Student: The target is the archaeal heme-degrading monooxygenase HmoA, with this sequence: MINVGLYYKVKPGHEKDFESTFGNVVKLLKSGDTGFIDGKLYREVDDPSEYMIYTEWKDLESFEKFIKMKEYHETVDYGKTILETTPRHKIFGSSA

The starting design is a 64-residue minibinder: QSRLDIIIRILEEIKREGGPDARRIAEEAIRELKAMKRRGDRDKEYIRRIVFRTAFKLLFPYSQ

How does it sit?

Tutor: Every structure and outcome here comes from computation, with no affinity measured. The binder's first helix lies along target Asn24, Lys27, Leu28 and Ser31. Its third helix sets Val51, Phe52, Ala55 and Leu59 against a largely nonpolar surface that includes target Val25, Leu28, Leu29 and Phe66. This design is our first baseline.

Student: The first step combines Ile6Thr, Arg48Tyr and Arg53Asn. What do the original residues touch?

Tutor: Ile6 grazes target Ser31, and Arg53 grazes Met69. Arg48 forms a salt bridge and a backbone hydrogen bond with target Asp33, but lies near the like-charged Lys65. Predicted binding is about the same, so the baseline stays. Tyr48 keeps the hydrogen bond and Asn53 meets target His73. Binder Arg3 now pairs with Asp33, perhaps compensating for the lost bridge.

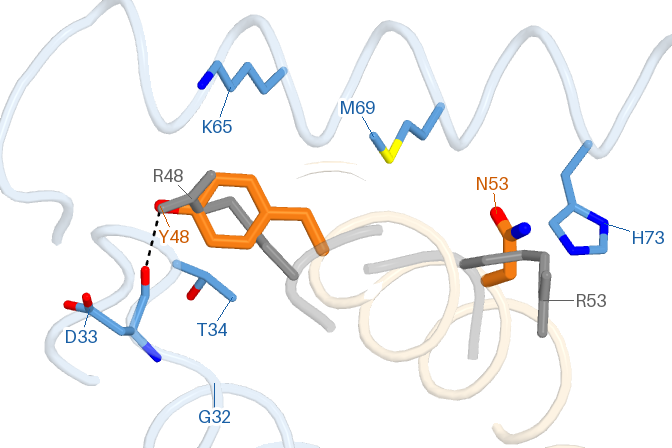
Arg48Tyr and Arg53Asn near target Asp33, Lys65, Met69 and His73, with old side chains gray, new ones orange and target residues blue. In every panel, a dashed line is a polar contact in that particular model; a bond that most other predictions lack is treated as absent in the text.

Student: What about Lys44Arg?

Tutor: Lys44 has no lasting contact with the target. The modelled interface holds level, and the replacement is dropped. The binder shifts and Arg44 reaches target Asp33, but an exposed salt bridge may add little when water competes for both charges.

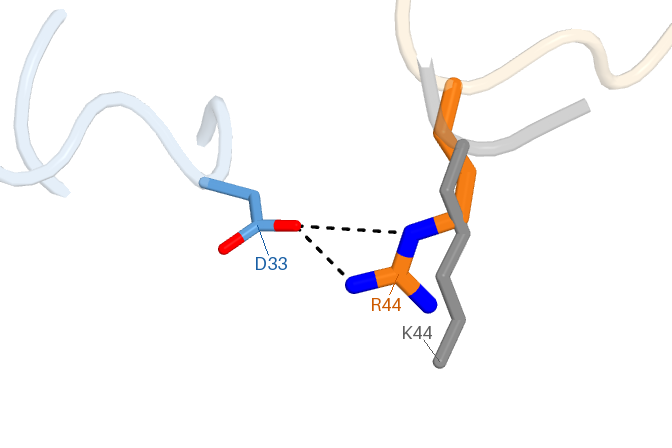
Lys44Arg beside target Asp33.

Student: And Phe56Ala with Ser63His?

Tutor: Phe56 rests against target Met69 and Lys70, while Ser63 has no regular partner. Predicted binding hardly changes, and neither is kept. The binder resettles, with Ala56 against target Tyr72 and Thr75 and His63 hydrogen-bonded to His14. Those contacts may offset losing the ring.

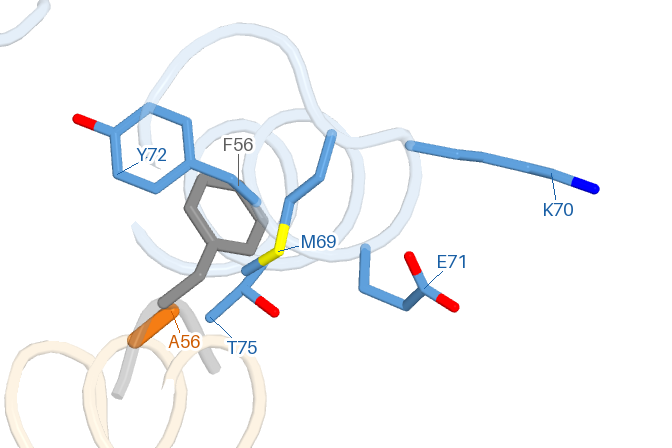
Phe56Ala with target Met69, Lys70, Tyr72 and Thr75.

Student: Suppose Arg48Tyr is paired with Ala55Leu.

Tutor: Arg48 holds target Asp33, and Ala55 touches Leu29. This design is predicted to bind more weakly and is set aside. Leu55 reaches target Val25 and Leu28 too, but the binder moves, Tyr48 lets go of Asp33, and binder Val51 loses Leu28 and Gly32. Crowding by leucine is plausible, though neither replacement is tested alone.

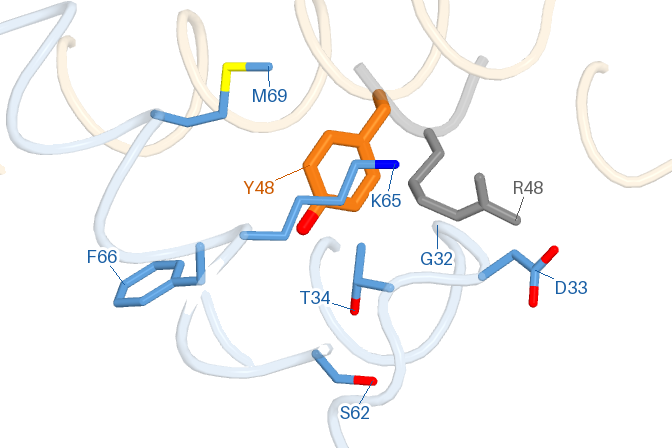
Arg48Tyr near target Asp33, Thr34 and Lys65.

Student: What does Ala22Gln do, in the second helix?

Tutor: Ala22 only brushes target Tyr78. The modelled interaction is much as before, so alanine stays. In a shifted pose, Gln22 skims target Ser20, Thr21 and Asn24, probably too peripheral to matter.

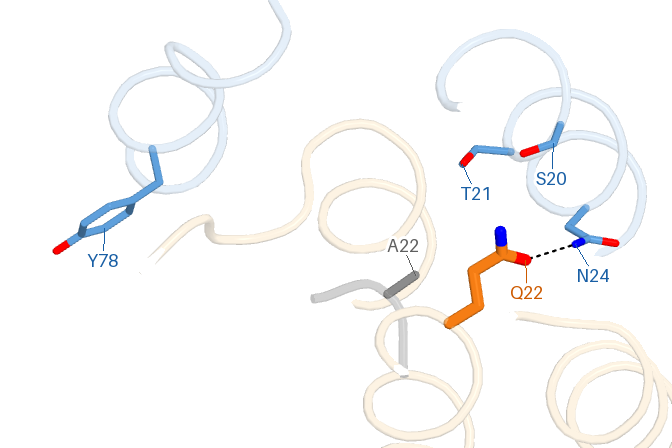
Ala22Gln with target Ser20, Thr21, Asn24 and Tyr78.

Student: How about Ile25Leu, Leu59Lys and Pro61Glu?

Tutor: Ile25 has no settled target contact. Leu59 lies against target Phe18 and Val25, and Pro61 against Gly79 and Leu83. The modelled interface deteriorates, and the baseline stands. Leu25 still finds no partner, Lys59 contacts target Tyr8 and hydrogen-bonds to it through backbone, and Glu61 just grazes Lys11. Trading nonpolar contacts for charged side chains is the likely cost, though the shares are unclear.

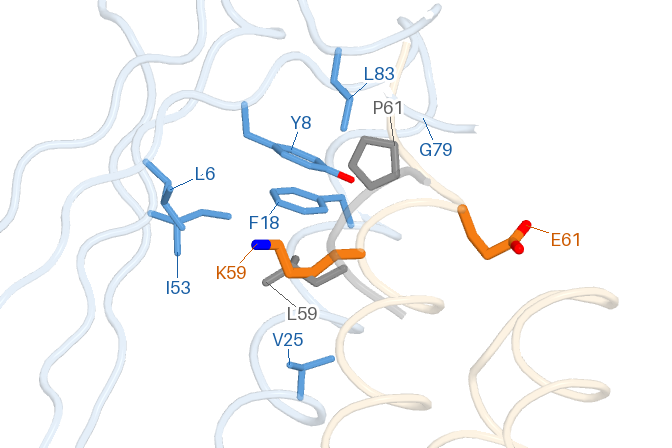
Leu59Lys and Pro61Glu among target Tyr8, Phe18, Val25, Gly79 and Leu83.

Student: What happens with Arg53Tyr?

Tutor: Arg53 makes only glancing contact with target Met69. Predicted binding stays roughly level, so this is not adopted. The ring lies against target Met69, Tyr72 and His73, but the added contact brings no clear gain here.

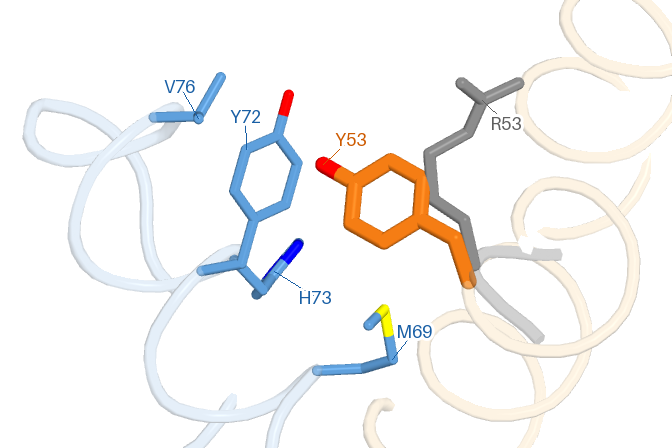
Arg53Tyr against target Met69, Tyr72 and His73.

Student: Take Ile10Thr, Ile14Val and Ala55Asn together.

Tutor: Ile10 touches target Lys27 and Leu28, Ile14 touches Asn24, and Ala55 touches Leu29. The combination is computed to be strongly unfavorable and is discarded. No reliable placement emerges, so there are no new contacts to read. A larger, polar residue at 55 may fit its nonpolar surroundings poorly, but the trimming of the first helix could contribute.

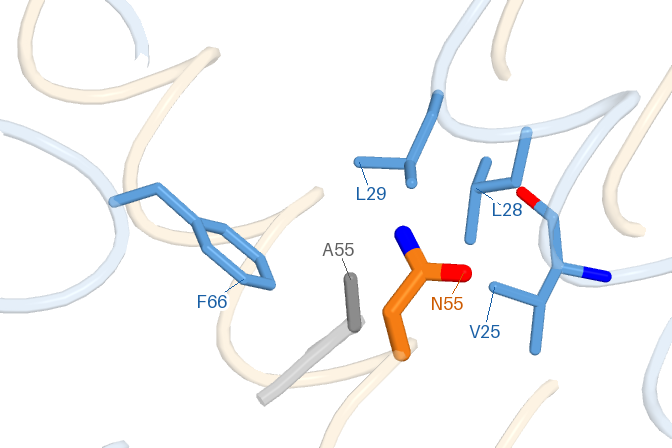
Ala55Asn with target Val25, Leu28, Leu29 and Phe66.

Student: And Ile10Met?

Tutor: Ile10 spans target Lys27 and Leu28. There is no clear change in predicted binding, so isoleucine remains. Met10 keeps only Lys27. As the binder shifts, its Glu13 loses a salt bridge to target Lys27 while its Arg49 gains one to Glu71, perhaps an even trade.

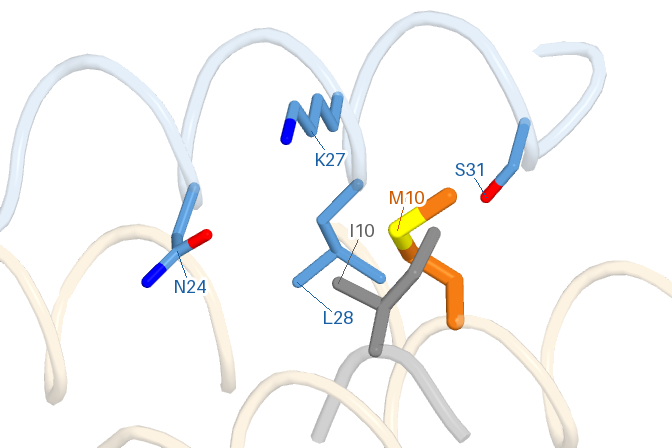
Ile10Met near target Lys27 and Leu28.

Student: What about Ile6Leu?

Tutor: Ile6 scarcely reaches target Ser31. The modelled interaction is essentially unchanged, and the baseline carries on. Leu6 meets Ser31 more fully, but a small polar residue probably offers little surface to bury.

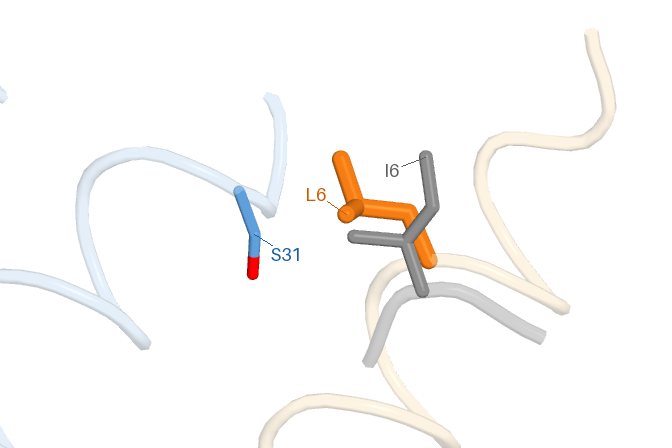
Ile6Leu beside target Ser31.

Student: How does Leu58Arg fare?

Tutor: Leu58 sits against target Val25. Predicted binding is weaker, so leucine stays. Arg58 still touches Val25 and adds a hydrogen bond to target Thr21, which apparently does not repay placing a charge beside a nonpolar patch.

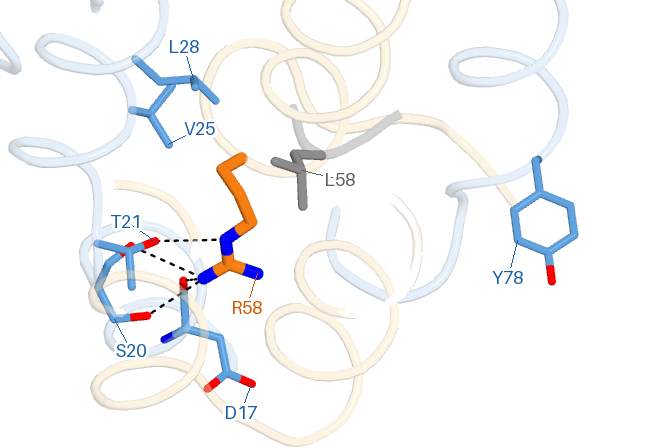
Leu58Arg near target Thr21 and Val25.

Student: And Phe52Leu?

Tutor: Phe52 nestles among target Leu29, Thr34, Trp57, Lys65, Phe66 and Met69. The modelled interaction gets stronger, and this becomes the baseline. Leu52 gives up Leu29 and Trp57 but keeps the others, while binder Arg53 settles against Met69. The smaller side chain may let the helix seat more comfortably.

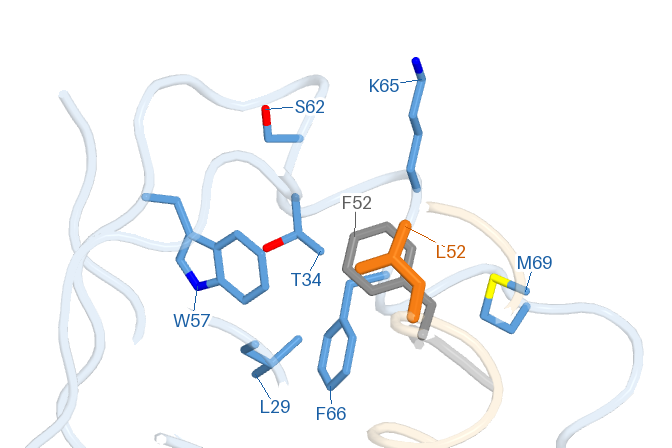
Phe52Leu among target Leu29, Thr34, Trp57, Lys65, Phe66 and Met69.

Student: On that baseline, what do Ile10Thr and Arg53Tyr do?

Tutor: Ile10 touches target Lys27 and Leu28, and Arg53 now touches Met69. The design is predicted to bind more tightly, and both are carried forward. The pose shifts, Thr10 keeps the same partners, and Tyr53 contacts target Met69, Tyr72 and His73, hydrogen-bonding to the histidine. Tyrosine alone made no clear difference earlier, so its value may depend on Thr10 or Leu52.

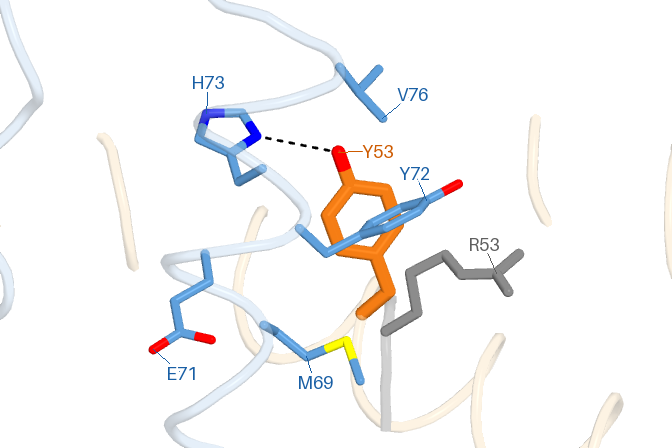
Arg53Tyr with target Met69, Tyr72 and His73.

Student: What if Leu11Tyr, Lys44Arg and Phe60Ala are added?

Tutor: Leu11 touches target Leu28, Lys44 has no stable partner, and Phe60 now lies against His73 and Glu84. The modelled interface improves, giving a new baseline with all three. Tyr11 keeps Leu28, Arg44 pairs with target Asp33, and Ala60 retains Glu84. Binder Ala55 gains target Phe66, and binder Glu13 regains its bridge to Lys27, lost in the previous step. Removing the bulky ring may allow a closer fit, but this step cannot apportion credit.

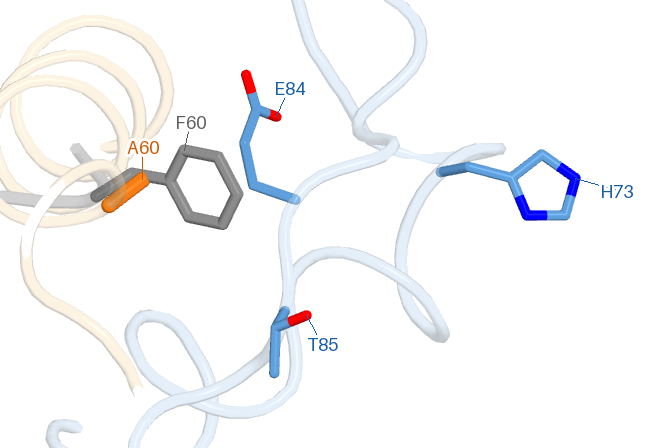
Phe60Ala near target His73, Glu84 and Thr85.

Student: What does Tyr62Phe do?

Tutor: Tyr62 rests against target Tyr8 and Phe18, and its backbone hydrogen-bonds to that of Lys9. The replacement is computed to be unfavorable, so tyrosine is retained. Phe62 keeps Phe18 but moves toward target Val10, Asp17 and Thr21, losing Tyr8 and the backbone bond. The hydroxyl may help position this end of the binder, although the lost bond does not use it.

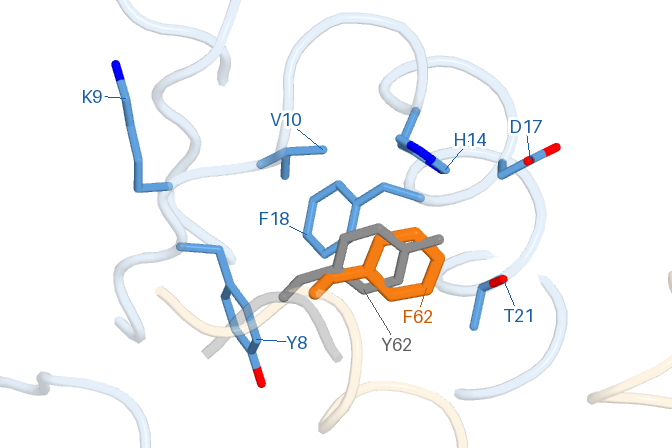
Tyr62Phe among target Tyr8, Lys9, Val10, Asp17, Phe18 and Thr21.

Student: And Ala29Leu, Val51Ala and Leu52Met?

Tutor: Ala29 grazes target Tyr78. Val51 covers target Leu28, Leu29 and Thr34, and Leu52 meets Thr34, Lys65 and Phe66. Predicted binding is far weaker, and none is kept. In the shifted pose, binder Leu29 has no consistent partner, Met52 keeps leucine's contacts, and Ala51 holds only Leu28. Lost nonpolar coverage at 51 is a likely cause, though it is not isolated.

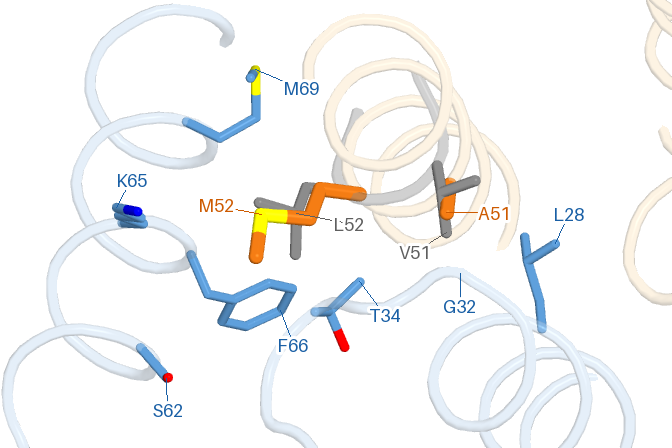
Leu52Met and Val51Ala near target Leu28, Thr34, Lys65 and Phe66.

Student: Which design comes out best overall?

Tutor: The one carrying Ile10Thr, Leu11Tyr, Lys44Arg, Phe52Leu, Arg53Tyr and Phe60Ala. It has a confidently modelled interface and is predicted to bind far more tightly than the start.

Its sequence is: QSRLDIIIRTYEEIKREGGPDARRIAEEAIRELKAMKRRGDRDREYIRRIVLYTAFKLLAPYSQ

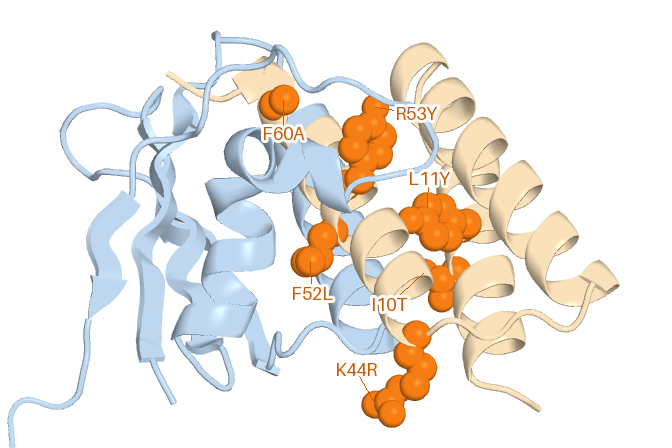
The final complex, with the target pale blue, the binder pale orange and side chains that differ from the start as orange spheres.

Student: So what does this target want from a binder?

Tutor: The predictions favor a closely fitting nonpolar third helix. Binder Val51, Ala55, Leu58 and Leu59 cover target Val25, Leu28 and Leu29, and leucine suits position 52, beside target Phe66, better than phenylalanine. The first helix adds coverage of Leu28 through Thr10, Tyr11 and Ile14. Binder Tyr53 and Phe56 end up against target Met69 and Ile82, while Tyr62 holds the target's strand at Tyr8 and Lys9.

Charges fit at the edges, where binder Glu13, Arg44 and Lys57 pair with target Lys27, Asp33 and Glu84, although an extra salt bridge alone need not help. Thr10, Tyr11, Arg44, Tyr53 and Ala60 are favored only in combination.

The predictions argue against arginine at 58 and phenylalanine at 62. Less certainly, because these changes come in groups, they discourage charges at 59 and 61, a larger residue at 55 and a smaller one at 51.